Shaping a minibinder against an IS110 family transposase

A tryptophan on one of the target's helices is the landmark of this site, with a phenylalanine and a run of loop residues nearby. The target is an IS110 family transposase from Burkholderiales, possibly just one domain of it, and the binder is a three-helix protein of 66 residues. Every structure and outcome here comes from computer prediction rather than laboratory measurement.

Target sequence: MKRTAELPVIGMDIAKNVFHVHIVEADTGEEKRLKLKRSQVTQFFANRQPAVVAMEACGGAHYWGRALQAHGHQVKLLPPKQVKPFVIRDKTDARDAQAIWVAAQQPHIRDVPVKSEQQQACLA

Starting binder: MRERLIRRWIRKLIRYLRLRAKGATGPEFDRAYREQKEAEVALYRHLVAEGYITESEFERAMRKLQ

Predicted structure:
Amino acid sequence: MKRTAELPVIGMDIAKNVFHVHIVEADTGEEKRLKLKRSQVTQFFANRQPAVVAMEACGGAHYWGRALQAHGHQVKLLPPKQVKPFVIRDKTDARDAQAIWVAAQQPHIRDVPVKSEQQQACLA
Amino acid sequence: MRERLIRRWIRKLIRYLRLRAKGATGPEFDRAYREQKEAEVALYRHLVAEGYITESEFERAMRKLQ
Repeated sequence: MKRTAELPVIGMDIAKNVFHVHIVEADTGEEKRLKLKRSQVTQFFANRQPAVVAMEACGGAHYWGRALQAHGHQVKLLPPKQVKPFVIRDKTDARDAQAIWVAAQQPHIRDVPVKSEQQQACLA
Repeated sequence: MRERLIRRWIRKLIRYLRLRAKGATGPEFDRAYREQKEAEVALYRHLVAEGYITESEFERAMRKLQ
């Protein structure tokens, strides 16, 4: 009937200096919004239980996708056009992480496979 | 309207997730599950009506949401 053991979903907005993270914790149901410096991202996810980490499929998402997979996380790369309908106006940069978190849970969206370094180099 | 439906779905989903985190079962838990799914369907009906998603995408979503 219903499953109760699912990985938590994390939405991460990749920016140049500060990454925004949107989480609802599996053990409490608490909604959290975090800012991480680029240098803190790997350690943050290395210290967490496995999650589904969603990002827009642009910029450096493939690099981060590989890094997060190496630390045991599942990664969903979402086409930016599929995230856009879930953005709420008049919010800070944290809104994009929330929109990614929402979009990651939508059944109609097909995620983009994380590319290997070789695949990304050939297409770039 | 789109933003209001998104906020509603988020609220219903978080309520459901909090109950699940506490190990809840029974009618209150089942209602929370149904309400978050109903809010998701309402959002999808609005998205397709306003052209944010295609009819094909809507149909795929409805098959999974039942």

The binder's first helix lies across target Ile88, Val102 and that tryptophan, Trp101. Its second helix meets target Phe86 and Gln106, and its third rests by target Pro107 and His108. Each round applies one or more swaps to the baseline, the best design so far, which is initially the starting binder.

Round 1. What follows from p.Glu3Leu, p.Leu13Ile, p.Tyr52Phe and p.Ala61Leu together? Binder Glu3 lies against target Ile88 and hydrogen-bonds to the Arg89 backbone. Binder Leu13 rests on target Trp101, Tyr52 on Pro85, and Ala61 grazes Pro107 and His108.

Prediction: The set is expected to reduce affinity sharply. The new side chains keep their neighbours, but Leu3 makes no hydrogen bond, and those from binder Arg2 to target Val87 and binder Tyr44 to target His108 also disappear. These losses may matter, though no single swap can be blamed.

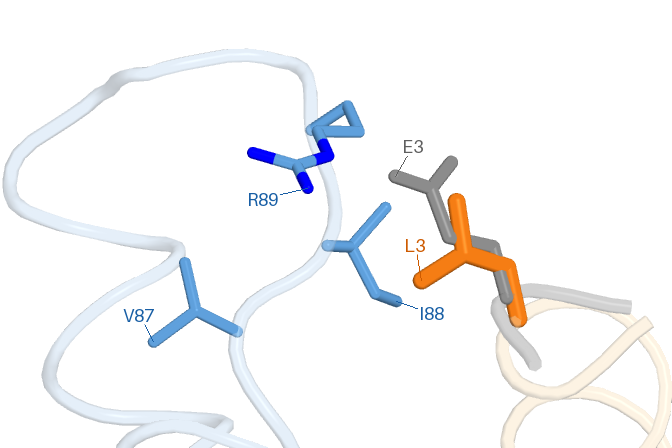
The p.Glu3Leu swap, old side chain in gray and new in orange, with target Val87, Ile88 and Arg89 in blue. In every panel, a dashed line is a polar contact in that particular model; only those that persist from model to model count as bonds in the text.

Round 2. How does the binder fare with p.Glu3Trp, p.Glu57Phe, p.Arg60Phe and p.Lys64Glu? Besides Glu3 at the Arg89 loop, these replace third-helix residues that hydrogen-bond to the target: Glu57 to Gln82, Arg60 to the His108 backbone and Lys64 to the Pro107 backbone.

Prediction: A large loss of affinity is expected. The complex cannot be modelled reliably, so there are no new contacts to read. Replacing so many hydrogen-bonding side chains at once is a plausible cause.

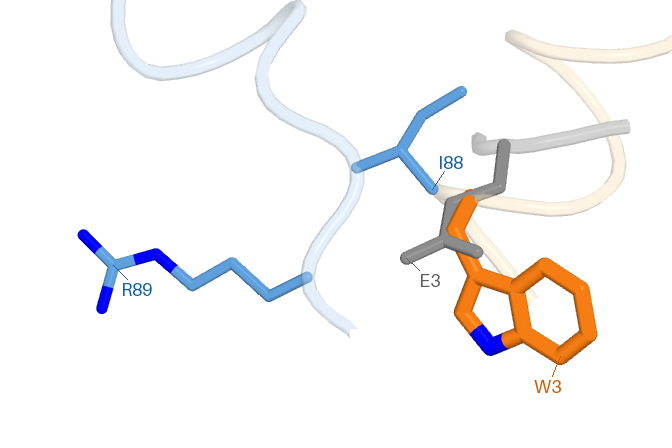
The p.Glu3Trp swap beside target Ile88 and Arg89.

Round 3. Does p.Met1Gln matter? Binder Met1 sits at the tip of the chain, with no lasting hold on the target.

Prediction: Affinity is expected to stay about the same, and the baseline stands. Gln1 is equally detached, which probably explains it, although binder Phe29 now touches the target's own Met1.

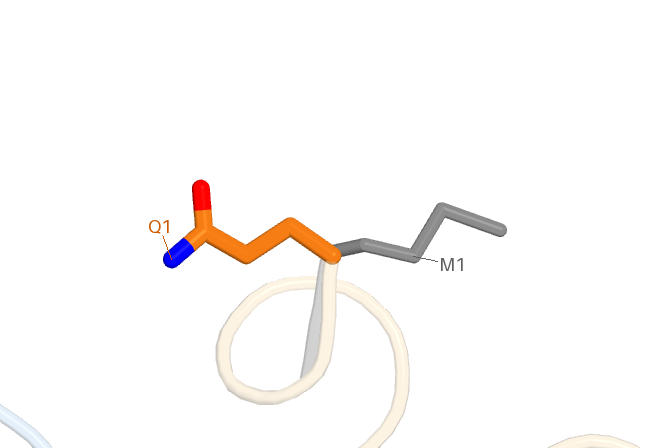
The p.Met1Gln swap, with no target residue near enough to draw.

Round 4. What does p.Ile10Val do? Binder Ile10, on the first helix, nestles among target Gln98, Trp101 and Val102.

Prediction: Little change in affinity is expected, so Ile10 stays. Valine, one carbon smaller, reaches only Trp101. A branched nonpolar group against that ring may be enough here.

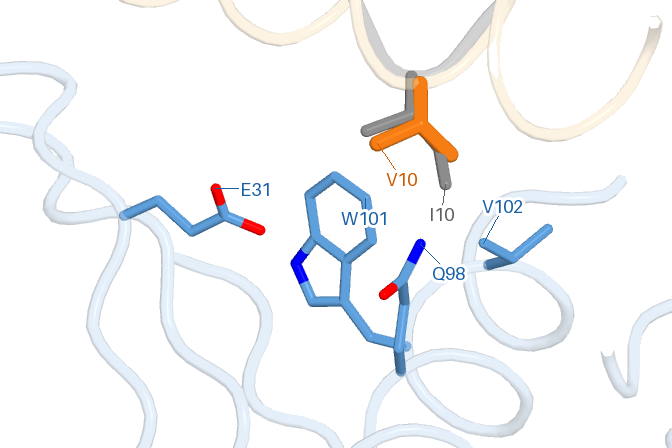
The p.Ile10Val swap among target Glu31, Gln98, Trp101 and Val102.

Round 5. What about p.Glu3Met with p.Arg20Phe? Binder Glu3 bonds to the target's Arg89 backbone, while Arg20, far along the same helix, forms a salt bridge with target Glu6.

Prediction: This pair is expected to reduce affinity greatly. Met3 lies on target Ile88 and Arg89 without the hydrogen bond. Phe20 gives up the salt bridge for packing and a backbone hydrogen bond with target Arg3. Nonpolar side chains seem a poor trade for these charged ones, though their separate costs are unknown.

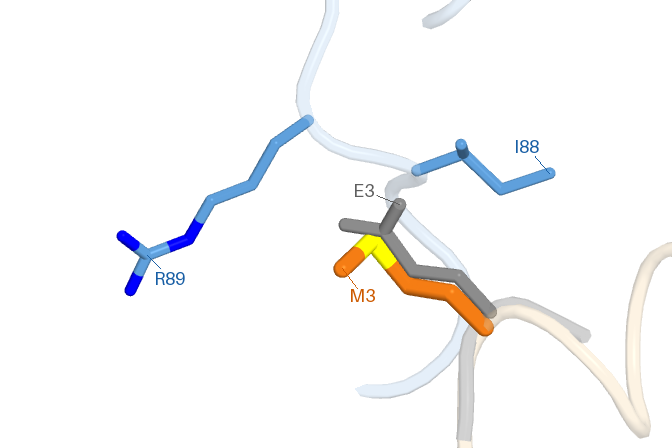
The p.Glu3Met swap next to target Ile88 and Arg89.

Round 6. Where do p.Tyr52Met and p.Leu65Trp lead? Each old residue rests on a target proline: Tyr52, in a binder loop, on Pro85, and Leu65, near the binder's end, on Pro107.

Prediction: The swaps are expected to reduce affinity. Met52 still meets Pro85, but Trp65 only brushes target Gln106 and Pro107, and binder Tyr44 loses Pro107. The bulky ring may fit this spot less well than leucine, but Met52 could also contribute.

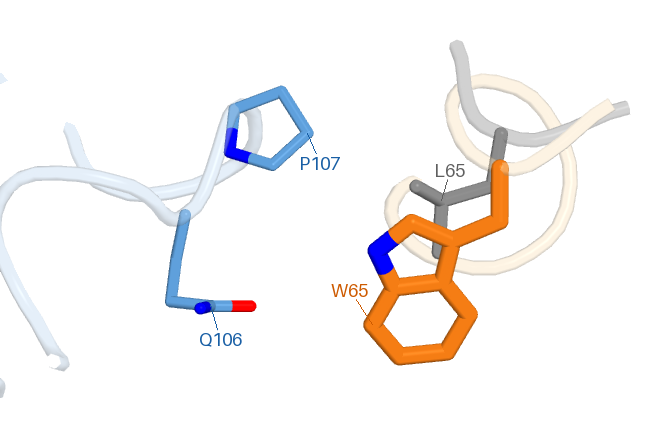
The p.Leu65Trp swap by target Gln106 and Pro107.

Round 7. What happens with p.Glu3Ile alone? Binder Glu3 combines packing on target Ile88 with its hydrogen bond to Arg89.

Prediction: On its own, this swap is expected to reduce affinity. Ile3 keeps the packing but loses the bond, and binder Glu57 lets go of target Gln82. The loop appears to want a hydrogen-bond acceptor, which a hydrocarbon side chain cannot supply. That could also account for part of the losses in rounds 1, 2 and 5.

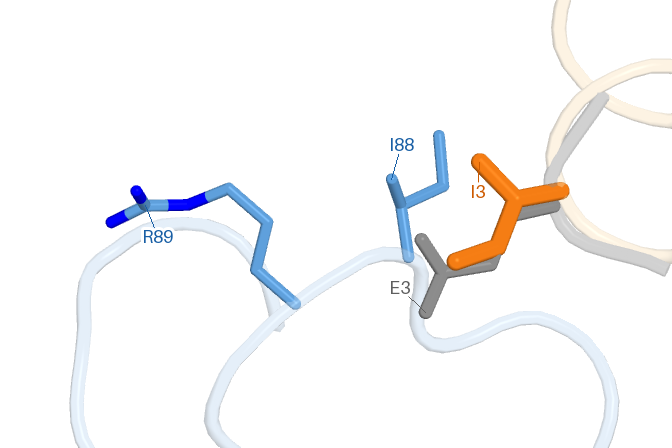
The p.Glu3Ile swap facing target Ile88 and Arg89.

Round 8. How do p.Met1Gln, p.Glu3Asp, p.Gln36Lys and p.Lys64Leu work out? Binder Met1 and Gln36 have no steady partners. Glu3 holds the target's Ile88 and Arg89, and Lys64 lies on target Pro107 and bonds to its backbone.

Prediction: The combination is expected to enhance affinity, and all four swaps enter the baseline. Asp3 keeps the old contacts and adds a salt bridge to Arg89, which Gln1 just grazes. Lys36 stays unengaged, and Leu64 covers Pro107 without a hydrogen bond. Binder Glu57 and Arg60 lose their hydrogen bonds too. The salt bridge or leucine's nonpolar fit on proline may help, but neither is isolated.

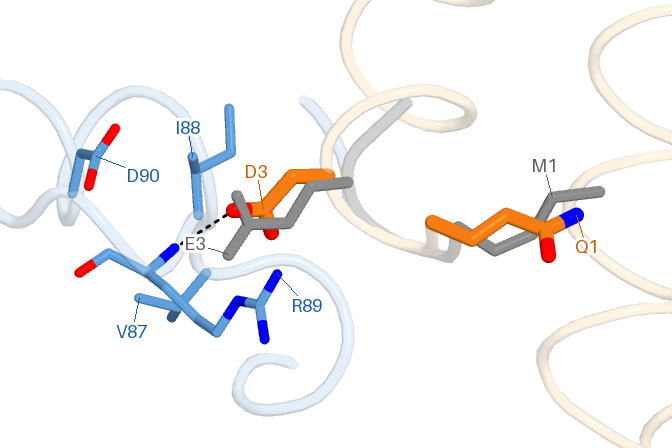
The p.Glu3Asp and p.Met1Gln swaps near target Val87, Ile88, Arg89 and Asp90.

Round 9. What comes of going back with p.Asp3Glu? Binder Asp3 touches target Ile88 and engages Arg89 through both backbone and charge.

Prediction: Affinity is expected to hold level, and Asp3 remains. Glu3 makes the same contacts, salt bridge included. The acid group seems to count for more than its reach, so shortening it probably does not explain round 8.

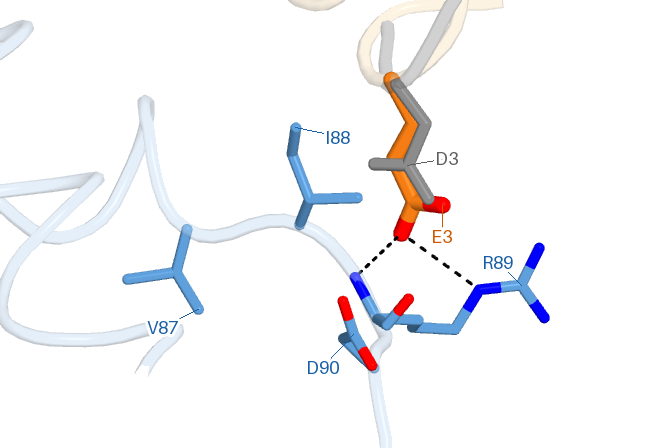
The p.Asp3Glu swap with target Val87, Ile88, Arg89 and Asp90.

Round 10. What is the effect of p.Ile14Trp and p.Tyr44Trp? Binder Ile14 sits on target strand residues Val24 and Glu31. Tyr44, on the second helix, lies along target Gln106, Pro107 and His108, hydrogen-bonding to the glutamine and histidine.

Prediction: Together they are expected to reduce affinity. Trp14 keeps Val24 and bonds to the target's Gly29 backbone but leaves Glu31. Trp44 loses His108, and binder Leu65 slips off Pro107. Either large ring may be hard to accommodate.

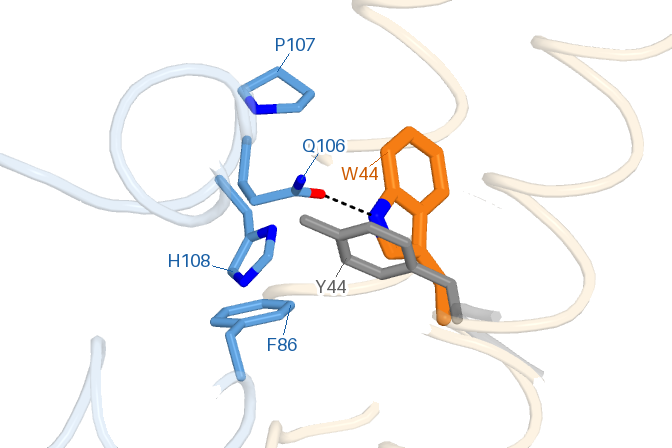
The p.Tyr44Trp swap amid target Phe86, Gln106, Pro107 and His108.

Round 11. How about p.Trp9Phe? Binder Trp9 leans from the first helix onto target Val102 and Gln105.

Prediction: This single swap is expected to enhance affinity, and Phe9 joins the baseline. It touches Val102 and Gln106. Binder Leu17 gains target Trp101 and Tyr44 gains Phe86, while Ile10 loses Trp101. Shedding bulk may let the helices settle more comfortably.

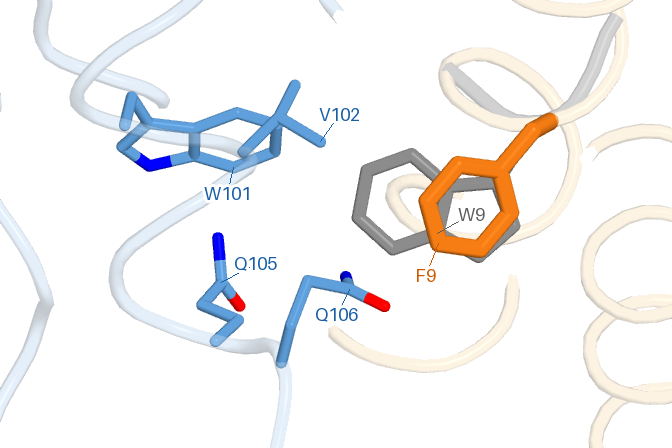
The p.Trp9Phe swap beside target Trp101, Val102, Gln105 and Gln106.

Round 12. What results from p.Asp3Glu with p.Leu43Tyr? In this baseline, binder Asp3 touches target Ile88 and bonds to the Arg89 backbone, and Leu43 rests on target Phe86.

Prediction: The pair is expected to reduce affinity. Glu3 forms a salt bridge with Arg89 but lacks the backbone bond. Tyr43 keeps Phe86 and bonds to the target's Pro85 backbone, while first-helix contacts reshuffle. Since p.Asp3Glu was neutral on the previous baseline, the larger, more polar tyrosine is the likelier cause.

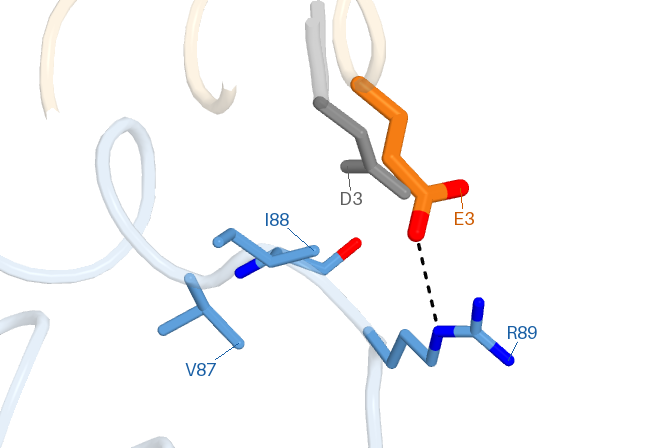
The p.Asp3Glu swap against target Val87, Ile88 and Arg89.

Round 13. And p.Phe9Thr? Binder Phe9 lies on target Val102 and Gln106.

Prediction: No real shift in affinity is expected, and Phe9 is kept. Thr9 makes no steady contact, while binder Leu13 picks up target Gln105. A ring here appears dispensable, suggesting that round 11 gained mainly by removing tryptophan.

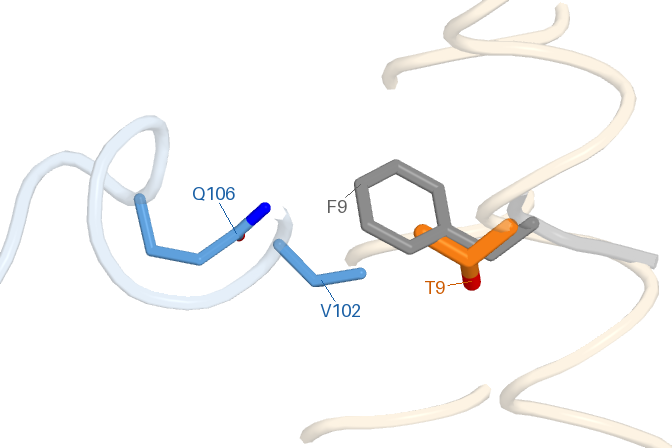
The p.Phe9Thr swap near target Val102 and Gln106.

Round 14. What does p.Arg60Gln bring? Binder Arg60 hydrogen-bonds to the target's His108 backbone in the current baseline.

Prediction: The swap is expected to leave affinity essentially unchanged, so Arg60 stays. Gln60 simply rests against His108, implying that the bond contributes little.

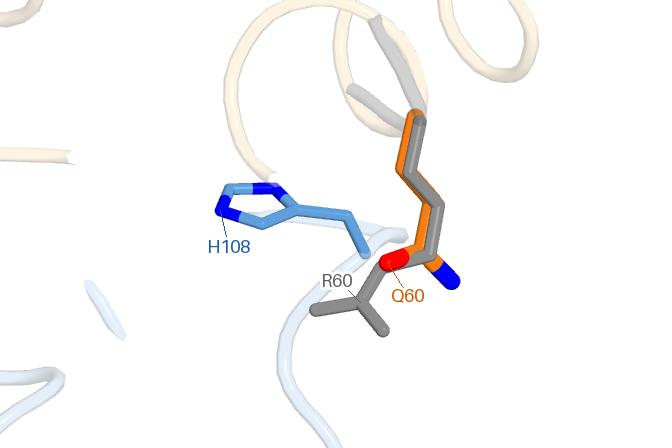
The p.Arg60Gln swap next to target His108.

Round 15. How do p.Glu40Asn and p.Tyr44Leu turn out? Binder Glu40 only skims target Gln106. Tyr44, a helical turn away, touches target Phe86, Gln106 and His108 and hydrogen-bonds to the last two.

Prediction: These swaps are expected to enhance affinity, and both pass into the baseline. Leu44 hardly reaches the target, but Asn40 now hydrogen-bonds to Gln106. Binder Phe9 and Leu13 settle on target Gln105, and Ile10 regains Trp101. Asparagine may take over tyrosine's polar role with less crowding, though the credit cannot be divided.

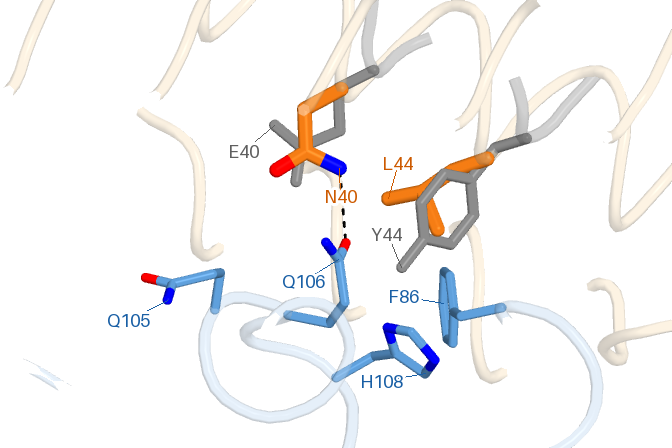
The p.Tyr44Leu and p.Glu40Asn swaps with target Phe86, Gln105, Gln106 and His108.

Round 16. What do p.Asp3Val, p.Leu17Thr, p.Leu44Ala and p.Glu57Leu do together? Here binder Asp3 touches target Ile88, Leu17 sits on Val24, and Leu44 lightly brushes Phe86, Gln106 and His108. Binder Glu57 lies on target His108 and bonds to Gln82.

Prediction: Affinity is expected to fall steeply, and the baseline stands. Val3 keeps Ile88, and Thr17 touches Val24 and Gly29. Ala44 loses contact, and Leu57 drops the hydrogen bond and barely meets His108. Removing the acid at position 3 fits earlier losses, but any of these swaps may contribute.

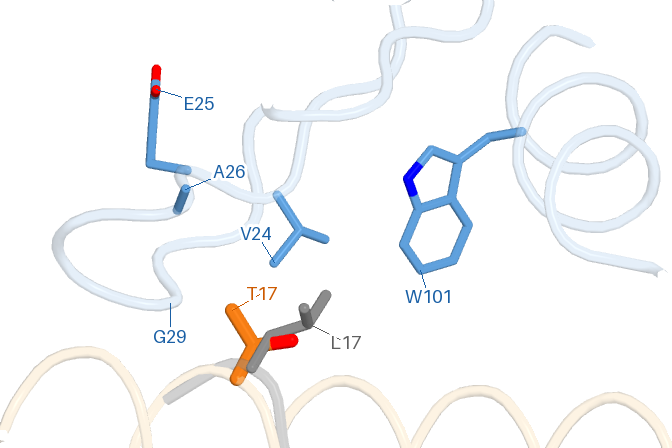
The p.Leu17Thr swap among target Val24, Glu25, Ala26, Gly29 and Trp101.

The best design is the round 15 baseline, carrying p.Met1Gln, p.Glu3Asp, p.Trp9Phe, p.Gln36Lys, p.Glu40Asn, p.Tyr44Leu and p.Lys64Leu. Its interface is modelled with confidence, and it is predicted to bind far better than the start.

Final binder: QRDRLIRRFIRKLIRYLRLRAKGATGPEFDRAYREKKEANVALLRHLVAEGYITESEFERAMRLLQ

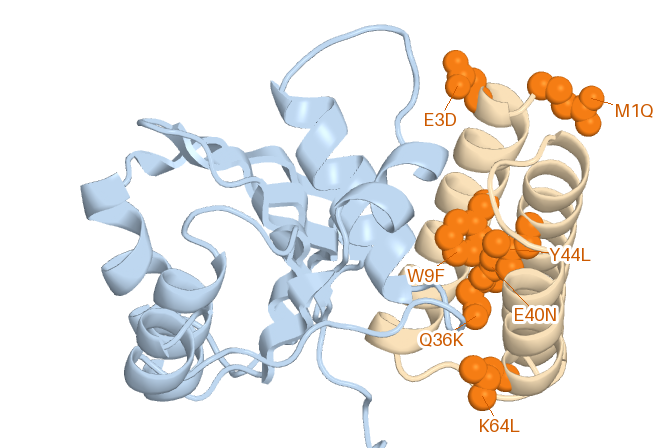
The whole final complex, target in pale blue and binder in pale orange, with side chains that differ from the start as orange spheres.

The predictions favor a nonpolar core of moderately sized side chains: binder Ile6 on target Phe86 and Ile88, Ile10 and Leu13 on Trp101, Leu17 on Val24, Leu43 and Leu47 on Phe86, and Leu64 and Leu65 on Pro107. Valine serves at position 10, and phenylalanine or threonine at position 9.

At the edges they favor aspartate or glutamate at position 3, near target Arg89, even though the final Asp3 shows only packing on Ile88. They also favor Asn40 bonding to target Gln106, paired with Leu44. The best design retains binder Arg2 on the target's Pro85 and Val87 backbone, Arg20 on Glu6 and Glu57 on Gln82, though none is tested alone, while positions 1 and 60 tolerate glutamine.

The clearest things to avoid are a nonpolar residue at position 3 and tryptophan at position 9. Larger aromatics at positions 14, 43, 44 and 65 also look unfavorable, but that evidence comes only from combined swaps.